Engineer: How does a nanobody grip a surface that mixes arginines and lysines with tyrosines, aliphatic side chains and exposed backbone? Burying polar groups is costly unless they find partners. Our target is a GIY-YIG nuclease family protein from Fulvivirga sedimenti.

The target sequence: MTGFFHVYILKCYDGIYYVGRTNDLYRRIKKHNNGEVEYTQSRRPVRMIYYCSFENQFLAIQFEKYLKSGSGRAFMKRHLI

The starting nanobody: QVQLVETGGGLVQAGGSLRLSCVASGGTSSISAMGWFRQAPGKERDFVAGINLDDGETYYQDSVKGRFTISRDNAKNTVYLQMNSLKPEDTAVYYCKAVVRIGGNIFEAKDVWGRGTLVTVSS

A model of the two together, with the target as the first chain:
């Protein structure tokens, strides 16, 4: 989607979840599975299981930060994964 | 602490087979996944095969599908990599990895690596 900023959740093969942000979901998931992202490099393959999109980049950045916090992780467990 | 020992590496001709073993010890009940990675000279360590020990699902890099099989011992302390139809490009140091869950945390885990075993495939 052109002009949007995405916050996404990956499920790694080992059962660990990863939160990220991108403006190009297709390119980003390929980058993860190609081993180009250090955090997930050893947890491949990964599968994108959720994403949401924002027109406002600041809001996307804030939501990513929230999901990485303790309260955001609790929210994800209850509602998104 | 969880420790991993790989065995089964060696020299084999193209088209041949090898079976790698990875024995886990020390607190193995907390291991939730295991996998095999390889590193060829001058290359980054790359995923080969993995198994999720909670659900038994297996995963393979595209280049090894149909040739390599990951499996586990019923006791869950050992995983194997059966490597068939080996090619010179499979030459690498093969590392075993275990994912050790920290309590019930599904966002963070401890990775434990073996020391590696060398596989050389000659043409």
């Amino acid at each position: 989607m052109t002009g949007f900023f995405h916050v996404y959740i990956l499920k790694c093969y080992d059962g660990i979840y990863y939160v990220g942000r991108t403006n190009d979901l297709y390119r980003r998931i390929k980058k993860h599975n190609n081993g180009e992202v250090e955090y997930t490099q050893s947890r491949r393959p990964v599968r994108m299981i959720y994403y949401c999109s924002f027109e406002n980049q600041f809001l996307a950045i804030q939501f990513e930060k929230y999901l990485k916090s303790g309260s955001g992780r609790a929210f994800m467990k209850r509602h998104l994964i | 602490q969880v420790q991993l020992v790989e065995t089964g590496g060696g020299l084999v001709q193209a088209g041949g087979s090898l079976r790698l073993s990875c024995v886990a010890s020390g607190g193995t009940s907390s291991i939730s996944a295991m996998g095999w990675f390889r590193q060829a000279p001058g290359k980054e360590r790359d995923f080969v095969a993995g198994i999720n020990l909670d659900d038994g699902e297996t995963y393979y890099q595209d280049s090894v599908k149909g040739r390599f099989t990951i499996s586990r011992d019923n006791a869950k302390n050992t995983v194997y990599l059966q490597m068939n139809s080996l090619k010179p490009e499979d030459t690498a140091v093969y590392y075993c990895k275990a994912v050790v869950r920290i309590g019930g945390n599904i966002f963070e885990a401890k990775d434990v690596w073996g020391r590696g075993t060398l596989v050389t495939v000659s043409s």

Analyst: The structures, and every judgment that a change raises, lowers or preserves binding, are computed rather than measured. Numbering runs sequentially along each chain, without an antibody scheme. Replacements are always in the binder, and each mutant is compared with the working design, the best so far.

Engineer: Before I put A33→M on the order sheet, is it predicted to hurt binding?

Analyst: Yes, predicted binding suffers badly. A33, in CDR1, rests against the target's D14, and with methionine no reliable complex emerges. The long side chain probably has no room beside that loop.

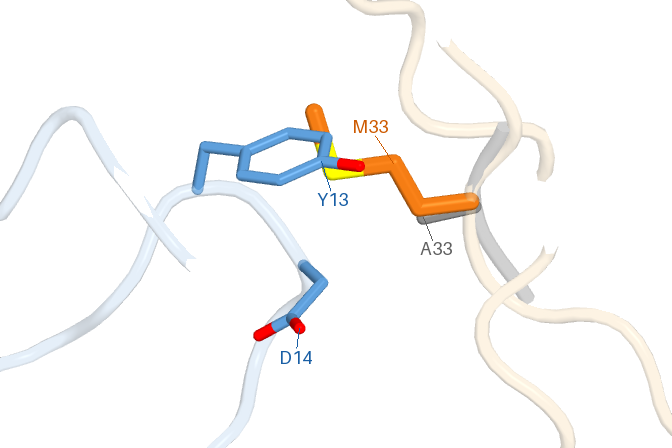
A33→M laid onto the earlier design's pose near target Y13 and D14, with the old side chain gray, the new one orange and target residues blue. Dashes in these pictures mark polar contacts in a single prediction; the description keeps to bonds found in a majority of the models.

Engineer: Can I106→P be regarded as beneficial?

Analyst: Yes, it is predicted to help. I106, in CDR3, forms a backbone hydrogen bond with the target's Y17 and lies against Y17 and K77. Proline keeps all that and also reaches the target's I81. Its ring may hold the loop in a shape suited to the target's strand. P106 joins the working design.

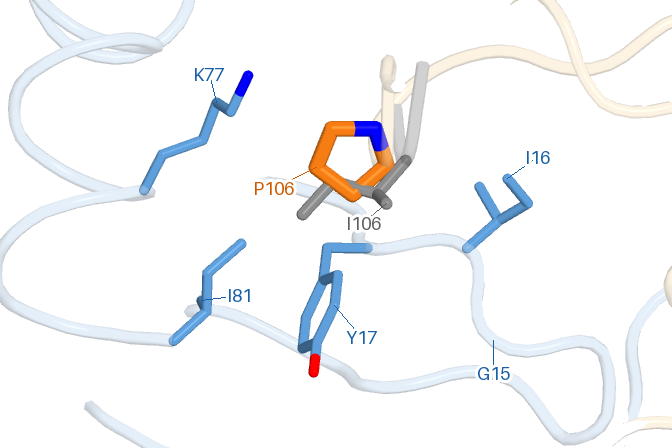
I106→P beside target Y17, K77 and I81.

Engineer: Would the binder be expected to bind better or worse after F107→G?

Analyst: Much worse, apparently. This CDR3 phenylalanine nestles among the target's Y17, R73, M76, K77 and I81. Glycine removes the ring and loosens the backbone, and the mutant finds no convincing placement. The ring looks like a hydrophobic anchor.

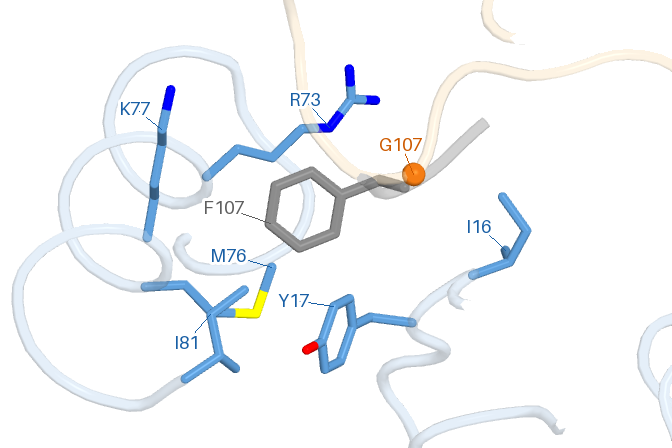
F107→G among target Y17, R73, M76, K77 and I81.

Engineer: Give a predicted verdict on F107→W/A109→Y/D111→N: tighter, looser or the same?

Analyst: Far looser, with no dependable binding geometry. The mutant enlarges both the anchor ring and A109, which touches the target's I16, and removes the charge that pairs D111 with the target's R43. Crowding and lost charge are both plausible, but they cannot be separated here.

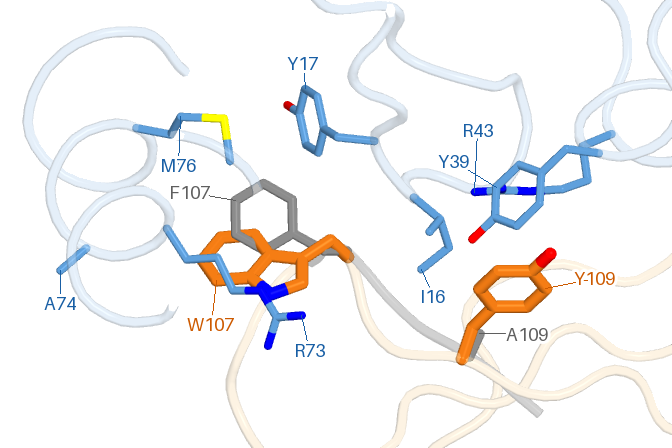
F107→W and A109→Y near target I16, Y17, R43, R73 and M76.

Engineer: If A33→S were the only difference from the working design, would predicted binding stay the same?

Analyst: No, it would decrease. Alanine now touches the target's Y13 and D14, while serine keeps only D14. Binder D55 gains a salt bridge to the target's K11 and V99 reaches I16, but F37 and K97 lose contacts with the target's S42, and D46 loses its bridge to R44. Even a hydroxyl may be enough to shift the binder.

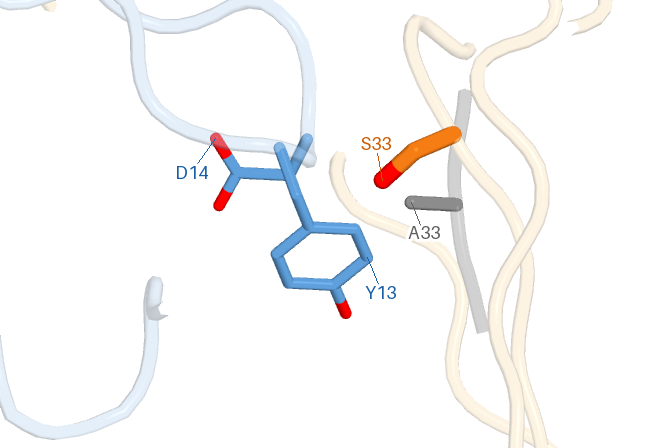
A33→S beside target Y13 and D14.

Engineer: Before I order V99→W, should I expect it to hurt?

Analyst: Yes, the predicted loss is large. V99, in CDR3, sits against the target's D14, and the tryptophan mutant cannot be placed with confidence. An indole is probably too bulky for that space.

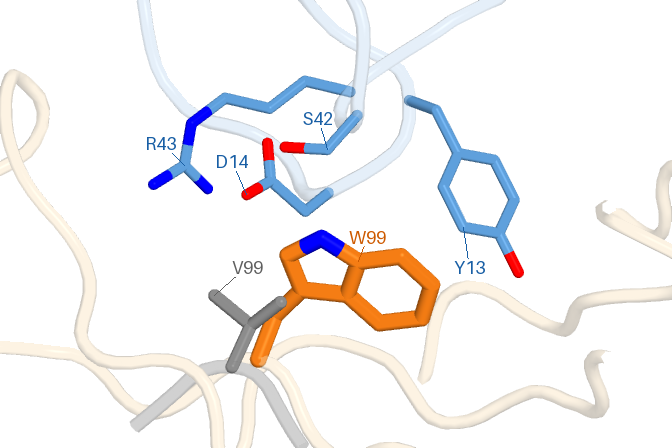
V99→W near target Y13, D14, S42 and R43.

Engineer: Does G35→A count as beneficial?

Analyst: No, it is predicted to be inconsequential. Either residue at this CDR1 position only grazes the target's Y13. Binder E108 gains packing against the target's R73, while some contacts with S42 and R44 lapse. The methyl seems tolerated, but the working design keeps glycine.

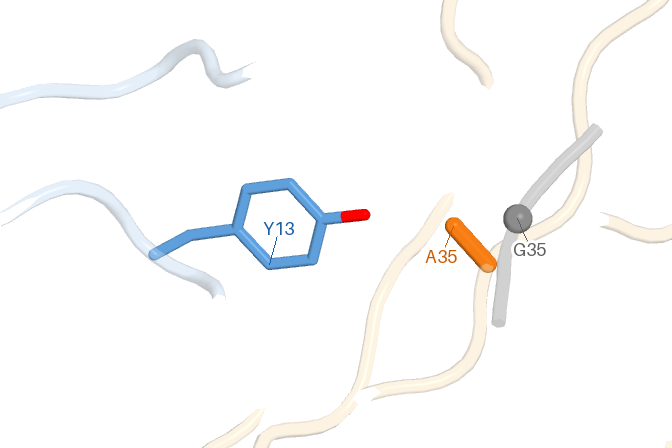
G35→A near target Y13.

Engineer: Is binding modelled as better or worse after K97→S?

Analyst: Much worse. K97, at the base of CDR3, hydrogen-bonds to the target's S42, including its backbone, despite lying near the positive R43. With serine, no credible complex forms. Relieving the repulsion apparently cannot make up for losing lysine's reach.

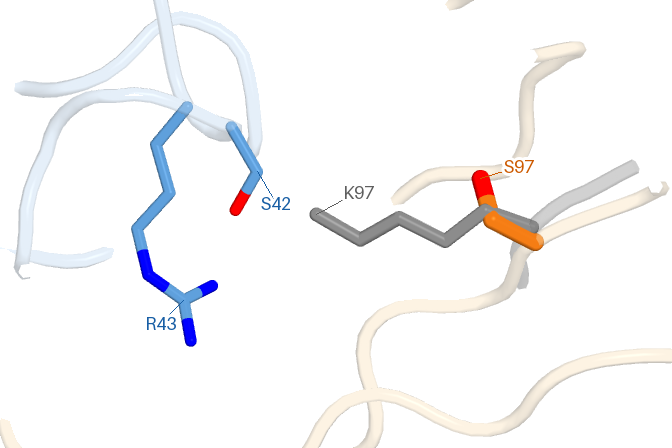
K97→S beside target S42 and R43.

Engineer: And your verdict on P106→S?

Analyst: Looser, as predicted. Serine keeps the backbone bond and packing with the target's Y17 but gives up K77 and I81. Elsewhere, binder E108 and D111 gain contacts while D46 and K97 lose some. The backbone bond survives without proline, so its advantage probably lies in nonpolar contact and rigidity.

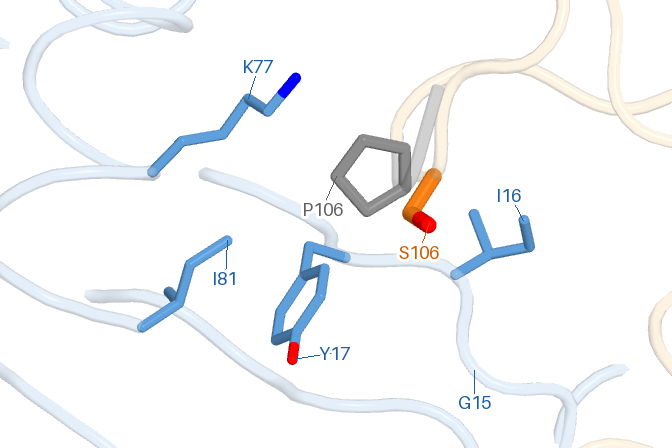
P106→S beside target Y17, K77 and I81.

Engineer: With only M34→V/Y59→H/D111→E changed, would binding be expected to hold?

Analyst: Yes, it should stay about the same. Position 34 still just brushes the target's Y13. In CDR2, histidine lies against the target's Y13 and P45 as tyrosine does. Glutamate keeps the salt bridge to the target's R43 and adds a hydrogen bond to S42. Preserving a ring and an acid seems sufficient, and none of these is carried forward.

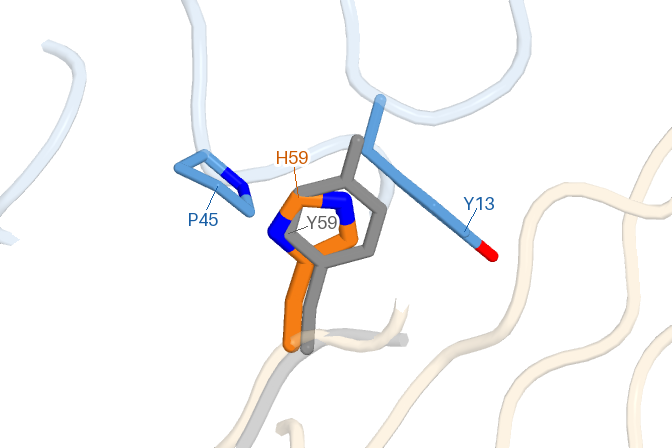
Y59→H against target Y13 and P45.

Engineer: Suppose I51→V/E108→M/D111→N goes on the order sheet. Does it hurt?

Analyst: Yes, predicted binding suffers. Position 51 stays marginal to the target's Y13. M108 loses the salt bridge to the target's R73 and only skims I16, while N111 trades the bridge to R43 for a hydrogen bond with S42. Binder A109 gains a backbone bond to R43, and K97 loses a bond to S42. The missing acids are the likely cause, though neither is tested alone.

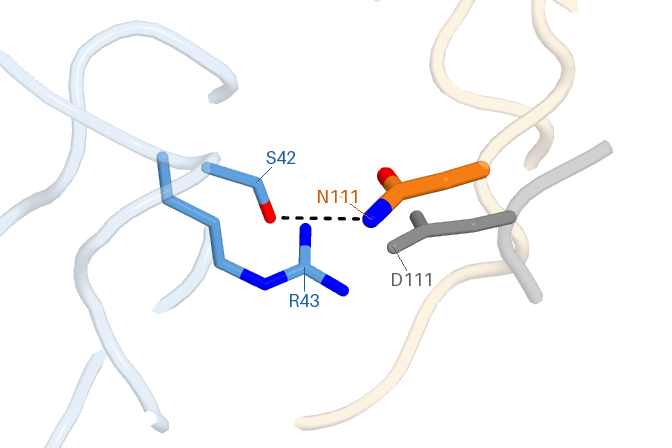
D111→N beside target S42 and R43.

Engineer: Can K97→N be considered beneficial?

Analyst: No, it is predicted to be severely detrimental, leaving no trustworthy complex. Asparagine can donate hydrogen bonds, but like serine it is short and neutral. Holding the target's S42 may require lysine's length, its charge or both.

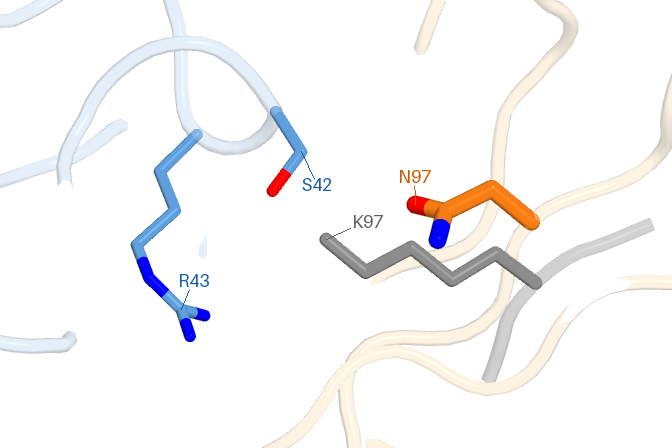
K97→N near target S42 and R43.

Engineer: Would it bind better or worse after K97→Q/P106→E/D111→Y?

Analyst: Far worse, by prediction, and the binder has no settled position. The mutant replaces the lysine that bonds to the target's S42, the proline against Y17, K77 and I81, and the acid paired with R43. Losing lysine fits the earlier results, but no single replacement can take the blame.

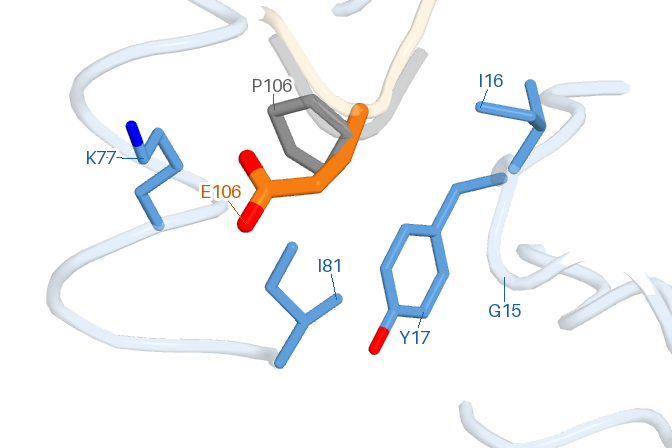
P106→E near target Y17, K77 and I81.

Engineer: Tighter, looser or the same for A33→L?

Analyst: Far looser in the prediction. Where alanine fits against the target's Y13 and D14, leucine yields no reliable arrangement. Together with methionine and serine, that suggests a tight size limit.

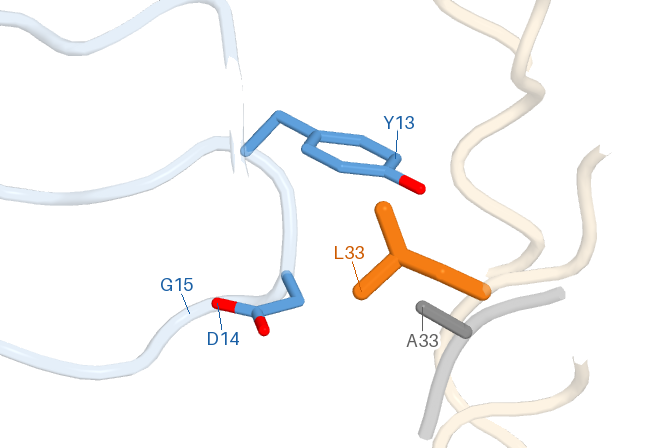
A33→L near target Y13, D14 and G15.

Engineer: If N105→R/P106→N/F107→Y were the only difference, would binding remain the same?

Analyst: No, it is predicted to decrease. Position 105 stays at the fringe of the target's I16. N106 holds the target's Y17 but loses K77 and I81, and Y107 retains only R73. Contacts with the target's S42 and R44 also drop away. The hydrophobic patch is largely vacated, though the tyrosine's share cannot be separated from the loss of proline.

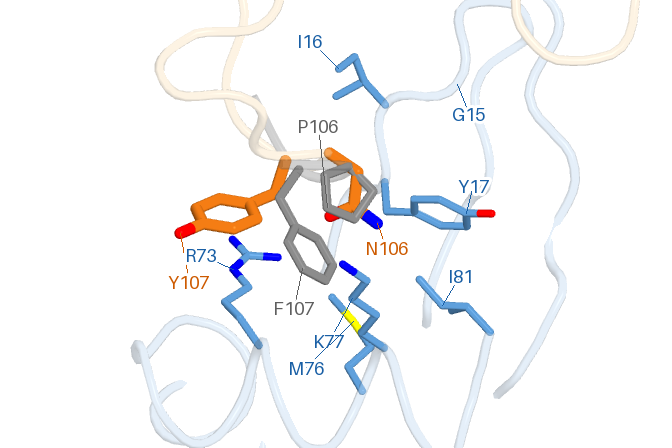
F107→Y and P106→N near target Y17, R73, M76, K77 and I81.

Engineer: Before ordering N52→Y, do I risk hurting binding?

Analyst: Yes, the computed penalty is large. N52, in CDR2, hydrogen-bonds to the backbone of the target's Y13. With tyrosine, the complex becomes too uncertain to describe. A large ring probably cannot reproduce the compact amide's close approach.

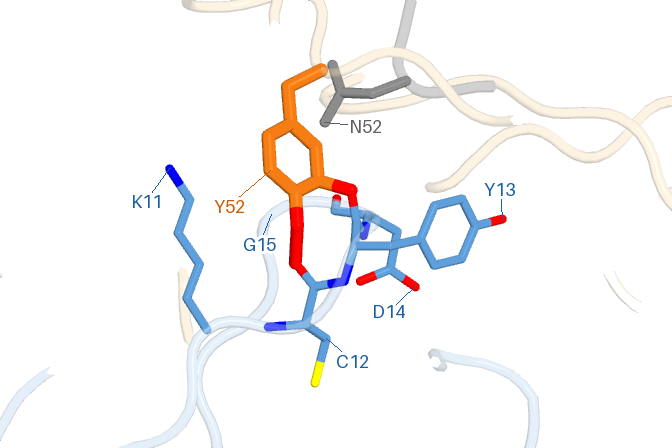
N52→Y beside target residues K11 through G15.

Engineer: Can A33→G/M34→T/A109→P be regarded as beneficial?

Analyst: Yes, the prediction improves. G33 exchanges alanine's packing for a backbone-to-backbone hydrogen bond with the target's D14, and T34 remains peripheral to Y13. P109 keeps the target's I16 and adds R43. Binder F47, D55 and V99 gain contacts with the target's Y13, K11 and I16, respectively, while F37, D46 and F107 lose theirs with S42, R44 and K77.

Glycine may let the backbones approach while proline steadies CDR3, but the credit belongs to the set. All three enter the working design.

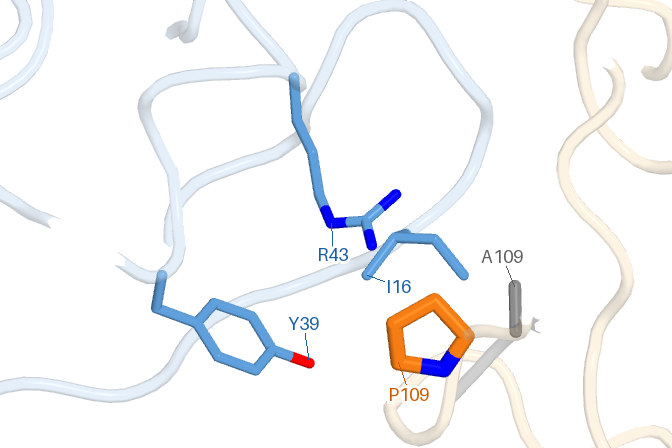
A109→P beside target I16, Y39 and R43.

Engineer: Better or worse after P109→L?

Analyst: Much worse, according to the prediction. Proline fits against the target's I16 and R43, whereas leucine leaves no well-defined complex. Since alanine is also accommodated here, excess bulk is a likelier explanation than lost rigidity alone.

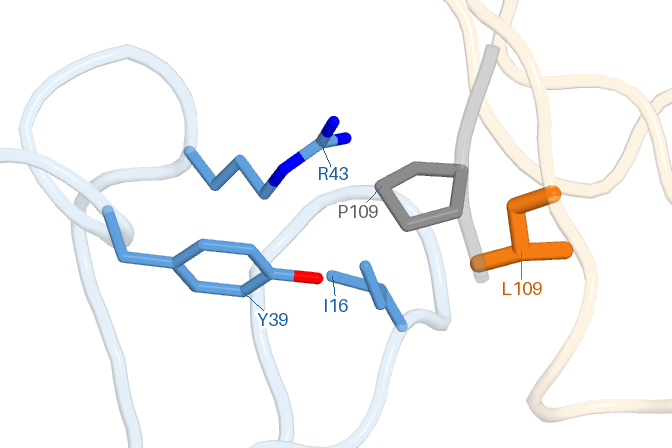
P109→L near target I16, Y39 and R43.

Engineer: What is the predicted verdict on V99→T?

Analyst: Tighter. Threonine has nearly valine's shape, so it keeps the packing against the target's D14 and I16, and it adds a hydrogen bond to D14. That appears to outweigh binder D111 now lying near the like-charged D14. T99 is carried forward.

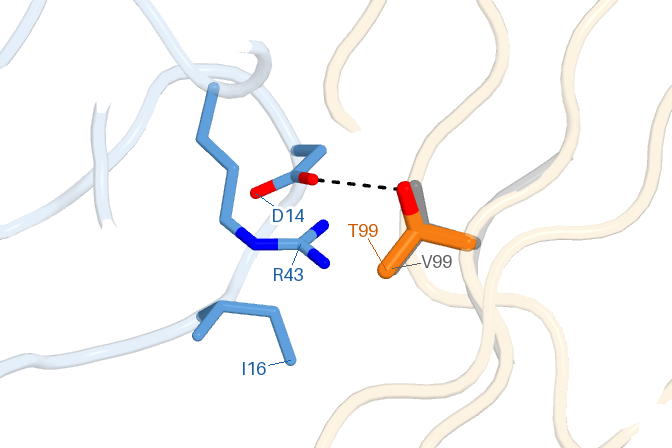
V99→T beside target D14, I16 and R43.

Engineer: Which design comes out best overall?

Analyst: The one carrying A33→G/M34→T/V99→T/I106→P/A109→P. It is predicted to bind far better than the start, with a confidently modelled interface.

Its sequence: QVQLVETGGGLVQAGGSLRLSCVASGGTSSISGTGWFRQAPGKERDFVAGINLDDGETYYQDSVKGRFTISRDNAKNTVYLQMNSLKPEDTAVYYCKATVRIGGNPFEPKDVWGRGTLVTVSS

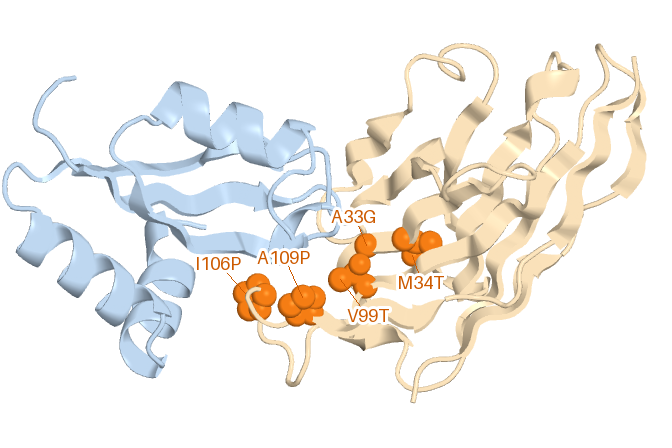
The whole final complex, with the target pale blue, the binder pale orange and side chains that differ from the start as orange spheres.

Engineer: So what does this target want from a binder?

Analyst: The predictions favor a close fit around the target's Y13, D14 and G15. Binder G33 and N52 bond to that backbone, supported by S32 and R101, and T99 offers D14 a small polar partner. Rings at binder positions 47 and 59 cover the target's Y13.

In CDR3, they favor P106 and F107 on the patch around the target's Y17 and I81, a compact residue such as proline at 109, and lysine at 97 reaching the target's S42. Binder acids at 55, 108 and 111 pair with the target's K11, R73 and R43, although their individual worth is untested.

They argue against anything larger than alanine at 33, bulky side chains at 52, 99 or 109, and a small polar residue at 106. Shortening K97, stripping the ring from F107 and neutralizing both CDR3 acids also look best avoided.